# Editing a nanobody against a Prevotella DUF3127 protein

The target is a DUF3127 domain-containing protein from Prevotella sp. P2-180: MQVIAKIEKWAQQPDVQTQNGMTSKAQVVLRFPGGRNAEGFVGTVFGAVAGKPLAVGTIVVADVHFATHEYDGKVYQDVNIFDLMPLKSPQQ

The starting nanobody, numbered sequentially along its chain: EVQLVESGGGLVQAGGSLRLSCVASGITVSTSRLAWYRQPPGNERDWVATIFRFTTNYADSVKGRFTVSRDNAKNTLYLQMNSLEPEDTATYYCWDAINDIWGQGTLVTVSS

This is the structural model for those sequences.
């Protein structure tokens, strides 16, 4: 699904070993419009999206994919961001 | 306190080359996620290149002409700019994405 949000923070993540070698990974905190109590979430980006972190304060359309997986009897939520499409720079 | 200080900007003719430096303190360049941005006169800051560990990424407009690298002993990030065009005229900034810290910038002017 696509959402409009502001990039609030980038968090460091180790690169990920894949079948084709190492790929970039990062976390980004996105903040919804809504004033001082606006909700936010953290998502994970990979590859090219992780490789060009947009500046903090950039307004984006984020292509967010929610998935679940099970491991060792526990269920986990994945929040994967497939694209960050800037609408305007933080300097505007 | 994290500080980033750019240098190496100046006036250069089209087709020329220039190397920018970003000296870091308060962080370790070898383990940081650092980027070069540029701001053309009267325009927004645009992403140029990113380096993290063994991964480098470039904007399409600079691929094959610009190379980002680092010298870990000097704790310094570099941007080698070749085949410069007038459209490359901008103030160039280094940015620590994790700490959200910018340098002061260094001006590059490419004359036709």
């Amino acid at each position: 699904m696509q959402v409009i949000a502001k990039i609030e923070k980038w968090a460091q993540q180790p690169d990920v070993q894949t079948q084709n070698g190492m790929t970039s990974k990062a976390q980004v905190v996105l903040r919804f419009p809504g004033g001082r109590n606006a909700e936010g979430f953290v998502g994970t980006v990979f590859g090219a999206v992780a490789g060009k972190p947009l500046a903090v304060g950039t307004i984006v359309v984020a292509d967010v994919h929610f998935a679940t997986h099970e491991y060792d009897g526990k269920v986990y939520q994945d929040v994967n961001i497939f694209d960050l499409m800037p609408l305007k720079s933080p300097q505007q | 306190e994290v500080q980033l200080v750019e240098s190496g900007g100046g006036l250069v003719q089209a087709g020329g080359s220039l190397r920018l430096s970003c000296v870091a303190s308060g962080i370790t360049v070898s383990t940081s996620r650092l980027a070069w941005y540029r701001q053309p006169p009267g325009n927004e800051r645009d992403w140029v290149a990113t380096i993290f560990r063994f991964t480098t990424n470039y904007a399409d407009s600079v691929k094959g002409r610009f190379t980002v690298s680092r010298d870990n002993a000097k704790n310094t990030l570099y941007l080698q700019m070749n085949s410069l065009e007038p459209e490359d005229t901008a103030t160039y900034y280094c940015w620590d994405a994790i700490n959200d810290i910018w340098g002061q910038g260094t001006l590059v002017t490419v004359s036709s």

All structures and outcomes here are computed predictions, unverified by measurement.

## 1. Positions 33 and 100

Is the mutant with p.Arg33Tyr and p.Asp100Asn a downgrade from the starting design? No, it is a large predicted upgrade and becomes the running best.

In the binder's CDR1, Arg33 hydrogen-bonds to the backbone of target Lys25 and Ala50. Tyr33 keeps the Ala50 bond and rests against target Trp10, Gln12, Ala26 and Pro53, a largely nonpolar patch that plausibly suits a ring. Binder Phe52 and Ala97 also gain contacts, with target Ser24 and Trp10 respectively. In CDR3, Asn100 meets target Val56 as Asp100 did, without the charge. Tyrosine offers the more visible explanation, but neither edit is tested alone.

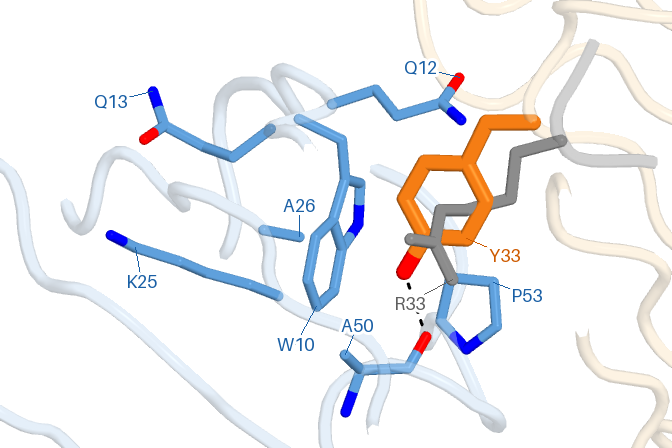
The p.Arg33Tyr edit, old side chain gray and new orange, with target residues including Trp10, Gln12, Ala26, Ala50 and Pro53 in blue. The close-ups each come from a single predicted structure, whose polar contacts are dashed; the description keeps to bonds found in a majority of the models.

## 2. Positions 98 and 100

Where does the mutant with p.Ile98Leu and p.Asn100Asp land relative to the running best? Far below it in the prediction, with no reliable placement on the target.

Binder Ile98, in CDR3, lies along the target strand at Trp10, Ala11 and Gln12. Leucine branches differently, while Asp100 returns a charge beside nonpolar target Val56. Either could be unwelcome.

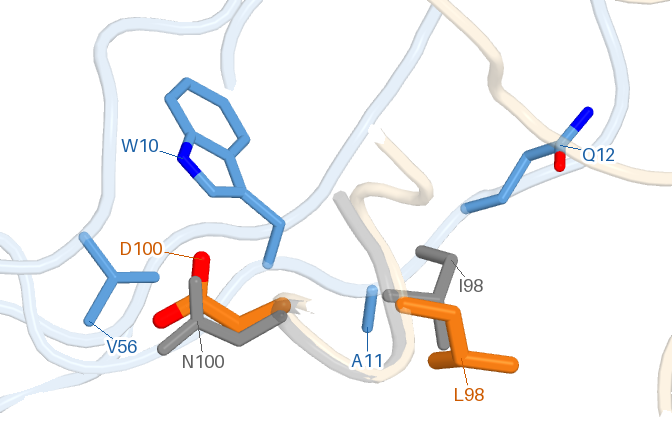
The p.Ile98Leu and p.Asn100Asp edits, laid onto the earlier pose, with target Trp10, Ala11, Gln12 and Val56.

## 3. Positions 33 and 53

Should p.Tyr33Leu with p.Arg53Lys go into affinity maturation? No; the pair is predicted to undermine binding badly, and its position on the target is uncertain.

Leucine has neither the flat ring nor the hydroxyl of binder Tyr33. Binder Arg53, in CDR2, only grazes target Gln12 and Asp15, and lysine preserves its charge, so the lost tyrosine is the likelier cause.

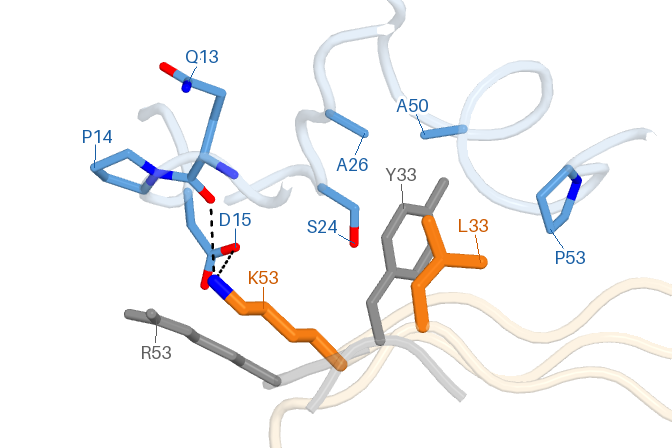
The p.Tyr33Leu and p.Arg53Lys edits, with target residues including Asp15, Ala26, Ala50 and Pro53.

## 4. Positions 31 and 50

Could p.Thr31Asn with p.Thr50Tyr cost the binder some grip? Yes, the modelled grip loosens sharply, leaving no dependable binding geometry.

Binder Thr31, in CDR1, just brushes target Gln12. Binder Thr50, in CDR2, sits against target Gly51 and Pro53 and hydrogen-bonds to the Gly51 backbone. Such a close approach to a helical glycine may leave no room for tyrosine.

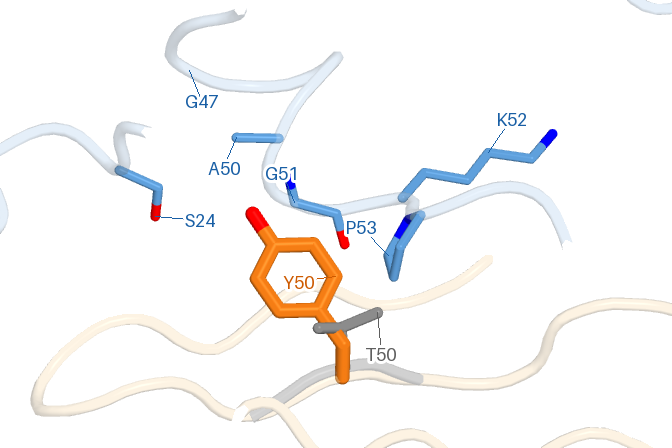
The p.Thr50Tyr edit, laid onto the earlier pose, with target residues including Ala50, Gly51 and Pro53.

## 5. Positions 31 and 33

If the mutant with p.Thr31Asn and p.Tyr33Met were made, would it lose grip? Yes, its grip is expected to loosen.

Binder Met33 still reaches target Trp10 and Pro53, but loses tyrosine's contacts with Gln12 and Ala26 and its hydrogen bond to Ala50. Binder Asn31 adds a backbone hydrogen bond with target Gln12, apparently too little to compensate. Since this mutant still docks with Asn31, suspicion for the previous result shifts toward Tyr50.

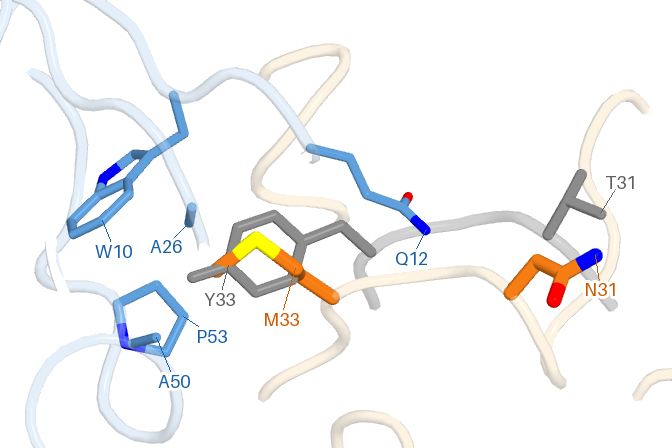
The p.Tyr33Met and p.Thr31Asn edits, with target Trp10, Gln12, Ala26, Ala50 and Pro53.

## 6. Positions 31 and 98

Does p.Thr31Ser with p.Ile98Leu amount to a downgrade? Yes, the model predicts a large one.

Binder Ser31 skims target Gln12 as threonine did, and Leu98 meets the same target Trp10, Ala11 and Gln12 as isoleucine. Elsewhere, binder Phe52 loses touch with target Ser24. These small differences don't explain the size of the drop, though both Leu98 mutants have now fared poorly.

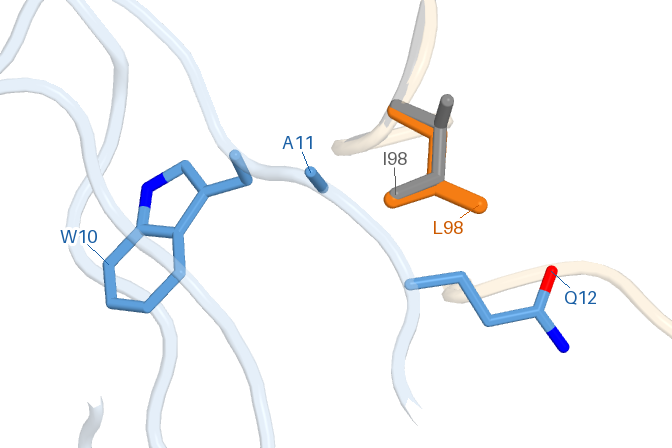
The p.Ile98Leu edit, with target Trp10, Ala11 and Gln12.

## 7. Positions 32 and 54

Where do p.Ser32Thr and p.Phe54Thr leave the binder? Far below the running best in the prediction, without a trustworthy docking position.

Both residues are peripheral: binder Ser32, in CDR1, grazes target Gln12, and Phe54, in CDR2, grazes target Asp15 and Met22. Such faint contacts don't account for the result. Threonine branches close to the backbone and might disturb either loop.

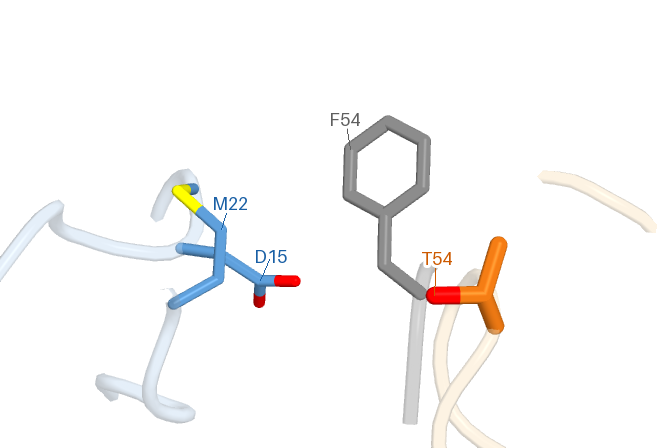
The p.Phe54Thr edit, with target Asp15 and Met22.

## 8. Positions 32 and 33

Do p.Ser32Thr and p.Tyr33Val belong in affinity maturation? No; predicted binding falls steeply, and the model cannot settle on a complex.

Valine is probably too short to span target Trp10, Ala26 and Pro53 as binder Tyr33 does, and its side chain cannot hydrogen-bond to Ala50. Binder Thr32, replacing a serine at the fringe of target Gln12, may contribute too.

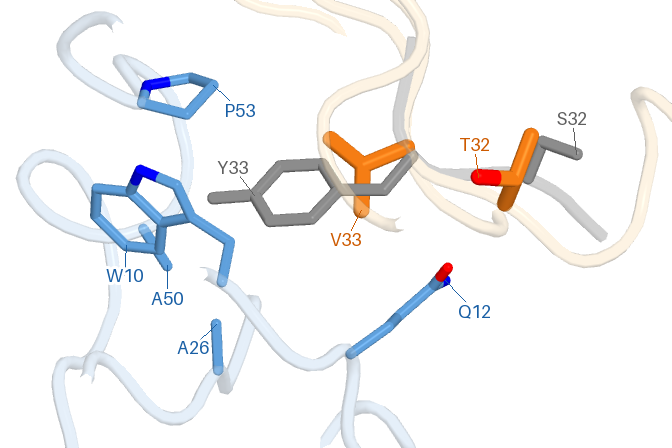
The p.Tyr33Val and p.Ser32Thr edits, laid onto the earlier pose, with target Trp10, Gln12, Ala26, Ala50 and Pro53.

## 9. Positions 33 and 57

Could p.Tyr33Val with p.Asn57Ala weaken the hold on the target? Yes, the computed hold is much weaker, and the docking is unreliable.

The binder again gives up Tyr33's ring, while alanine shortens Asn57, the CDR2 residue resting on target Gly51. Valine is common to this mutant and the previous one, making it the leading suspect.

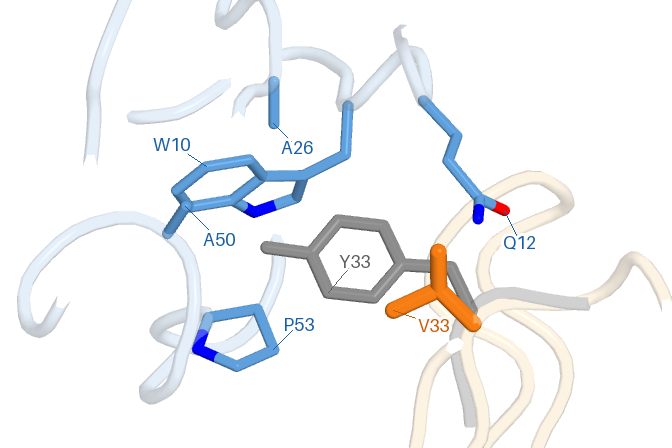
The p.Tyr33Val edit, laid onto the earlier pose, with target Trp10, Gln12, Ala26, Ala50 and Pro53.

## 10. Positions 33 and 98

Would a mutant with p.Tyr33Leu and p.Ile98Tyr lose grip? Yes, it is predicted to lose a great deal, with no convincing fit to the target.

Binder Tyr33 and Ile98 both touch target Trp10 and Gln12, so these edits reshape the same region. A ring at 98 does not appear to replace the one removed from 33, and may itself crowd the target strand.

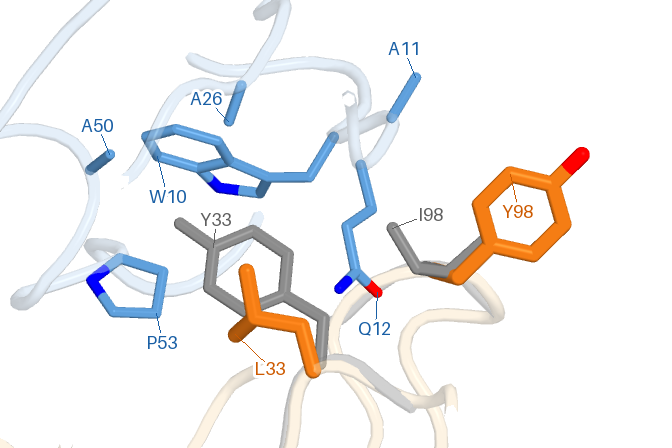
The p.Tyr33Leu and p.Ile98Tyr edits, laid onto the earlier pose, with target residues including Trp10, Gln12 and Pro53.

## 11. Positions 33 and 98

Should p.Tyr33Arg with p.Ile98Ser count as a downgrade? Yes, a steep one in the model, which cannot place the binder with confidence.

Arginine docks at binder position 33 in the starting design, but there Ile98 lies against target Trp10. Removing the ring and the isoleucine together may leave too little nonpolar contact there. Serine's own effect remains unknown.

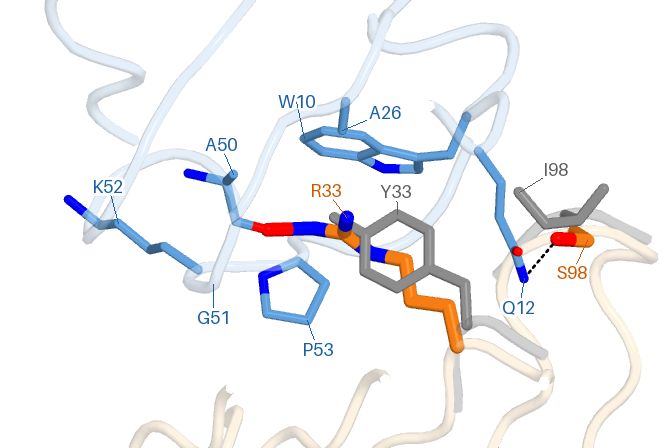
The p.Tyr33Arg and p.Ile98Ser edits, with target residues including Trp10, Gln12, Ala50 and Pro53.

## 12. Positions 54 and 97

Where does the mutant with p.Phe54Ile and p.Ala97Gly fall? Far below the running best by prediction, with its orientation unresolved.

Binder Ala97, in CDR3, touches target Trp10. Glycine removes its methyl group and may loosen the loop. Isoleucine replaces binder Phe54, which only skims target Asp15 and Met22, and like the earlier threonine it branches near the backbone. Either edit could be responsible.

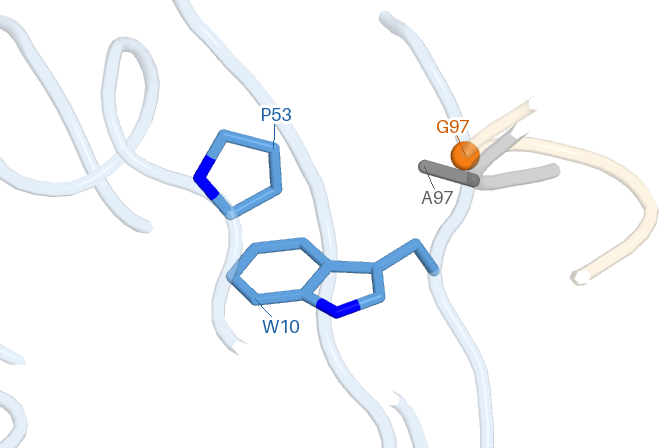
The p.Ala97Gly edit, laid onto the earlier pose, with target Trp10 and Pro53.

## 13. Positions 33 and 52

Should p.Tyr33Lys and p.Phe52Arg advance to affinity maturation? No; they are expected to undermine binding severely, and no credible complex emerges.

Binder Phe52, in CDR2, leans on target Gln12 and Ser24, which adjoin Tyr33's patch. Both rings give way to flexible, charged chains. Every mutant replacing Tyr33 has fared worse, so this says little about positive charge at 52.

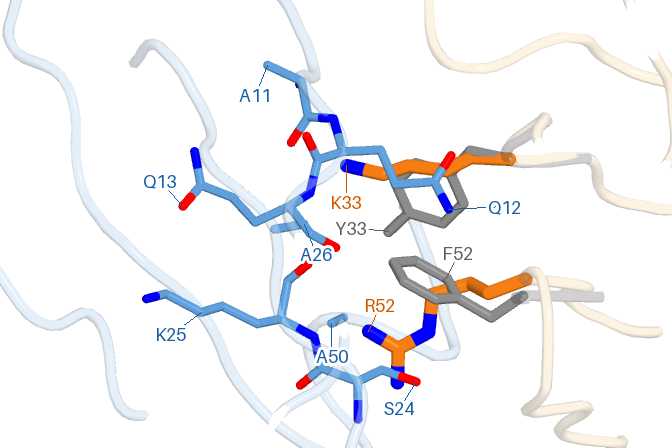
The p.Tyr33Lys and p.Phe52Arg edits, laid onto the earlier pose, with target residues including Gln12, Ser24, Ala26 and Ala50.

## 14. Positions 52 and 54

Could p.Phe52Leu with p.Phe54Gly cost some grip? No, the predicted grip tightens, and this mutant becomes the running best.

Binder Leu52 contacts target Ala50 in place of phenylalanine's Gln12 and Ser24. Gly54 makes no lasting target contact, giving up the faint ones with Asp15 and Met22. In the binder's framework, Glu44 gains a hydrogen bond to target Gln91. Glycine might let CDR2 bend in a way that threonine and isoleucine resist, but the contacts give no clear reason for the gain.

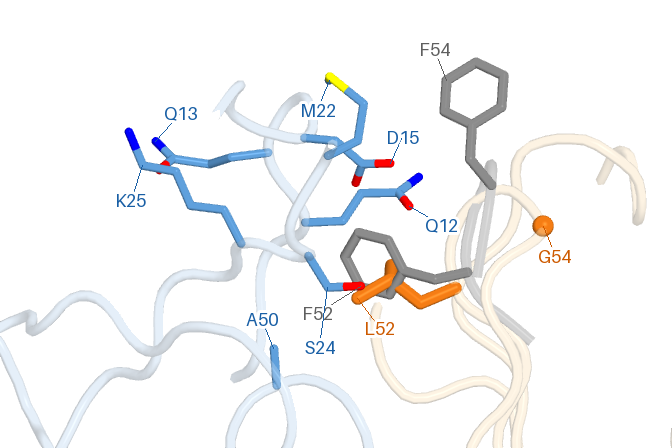
The p.Phe52Leu and p.Phe54Gly edits, with target residues including Gln12, Asp15, Met22, Ser24 and Ala50.

## 15. Positions 52 and 98

If p.Leu52Lys and p.Ile98Ser were added, would the binder lose grip? No, its grip is expected to tighten, making this the running best.

Binder Lys52 trades leucine's contact with target Ala50 for a polar network. It lies along Gln12, hydrogen-bonds to the backbone of Gln13 and Lys25, and forms a salt bridge with Asp15. Binder Ser98 gives up isoleucine's contacts with target Ala11 and Gln12 but gains a backbone hydrogen bond with Lys9.

Elsewhere, binder Arg53 now hydrogen-bonds to target Gln12 and Ala97 reaches target Pro53, while Glu44 loses its bond to Gln91. Lysine's charge seems well matched to this site, though the edits share the credit. The earlier mutants with Ser98 or a positive residue at 52 both lacked Tyr33, which may explain the contrast.

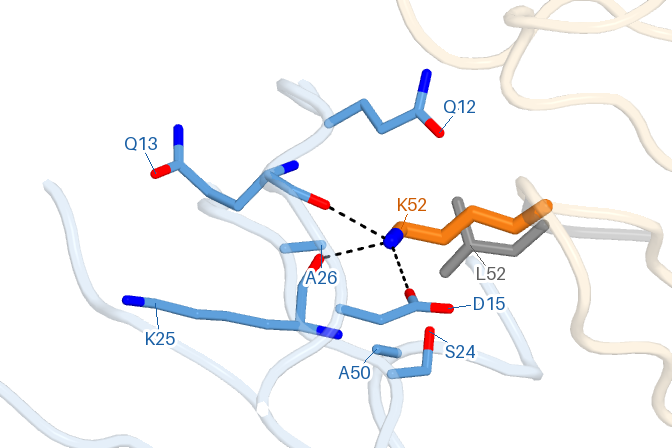
The p.Leu52Lys edit, with target residues including Gln12, Gln13, Asp15 and Lys25.

## 16. Positions 33 and 57

Is the mutant with p.Tyr33Arg and p.Asn57Tyr a downgrade? Yes, a large predicted one, with no well-defined binding mode.

Arginine removes binder Tyr33's ring from target Trp10, Ala26 and Pro53, and puts another positive charge near binder Lys52. Tyrosine at 57 may also crowd target Gly51, where Asn57 rests. The running best stands.

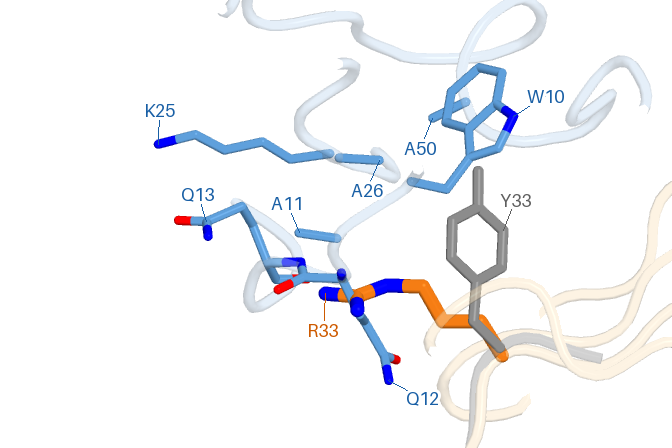
The p.Tyr33Arg edit, laid onto the earlier pose, with target residues including Trp10, Gln12, Ala26 and Ala50.

## What this target wants from a binder

The best design overall is mutant 15, carrying p.Arg33Tyr, p.Phe52Lys, p.Phe54Gly, p.Ile98Ser and p.Asp100Asn. It is predicted to be far better than the start, with a confidently modelled interface.

Its sequence: EVQLVESGGGLVQAGGSLRLSCVASGITVSTSYLAWYRQPPGNERDWVATIKRGTTNYADSVKGRFTVSRDNAKNTLYLQMNSLEPEDTATYYCWDASNNIWGQGTLVTVSS

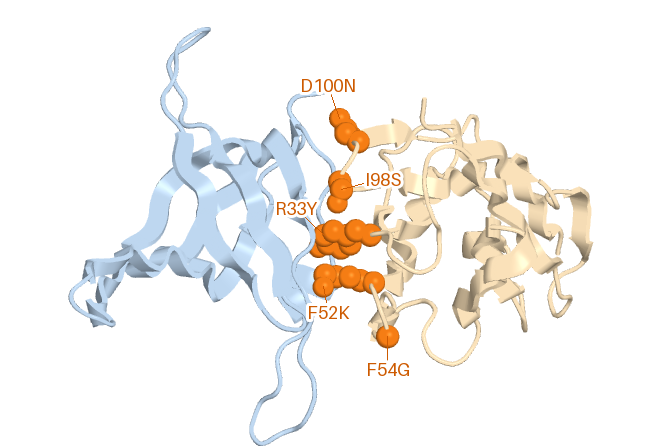
The final complex, target pale blue and binder pale orange, with side chains that differ from the start as orange spheres.

The predictions favor tyrosine at binder position 33, covering target Trp10, Gln12, Ala26 and Pro53 while hydrogen-bonding to the Ala50 backbone. At binder position 52 they favor lysine, which reaches target Asp15 and nearby backbone, in company with Gly54 and Ser98. Binder Arg53 and the backbone of Thr31 add hydrogen bonds to target Gln12.

Modest side chains appear to suit the close contacts: binder Thr50 and Asn57 against target Gly51, Ala97 against Trp10 and Pro53, and neutral Asn100 against Val56. Binder Tyr37 and Trp95 hold the target's Pro53 to Ala55 loop, Trp47 meets target Lys52, and Glu44 bonds to target Ser89, though these positions are never varied.

Above all, the predictions argue against replacing binder Tyr33. They also discourage tyrosine at 50 or 57, leucine or tyrosine at 98, glycine at 97, threonine at 32, and threonine or isoleucine at 54. Because every edit comes paired with another, these warnings are provisional.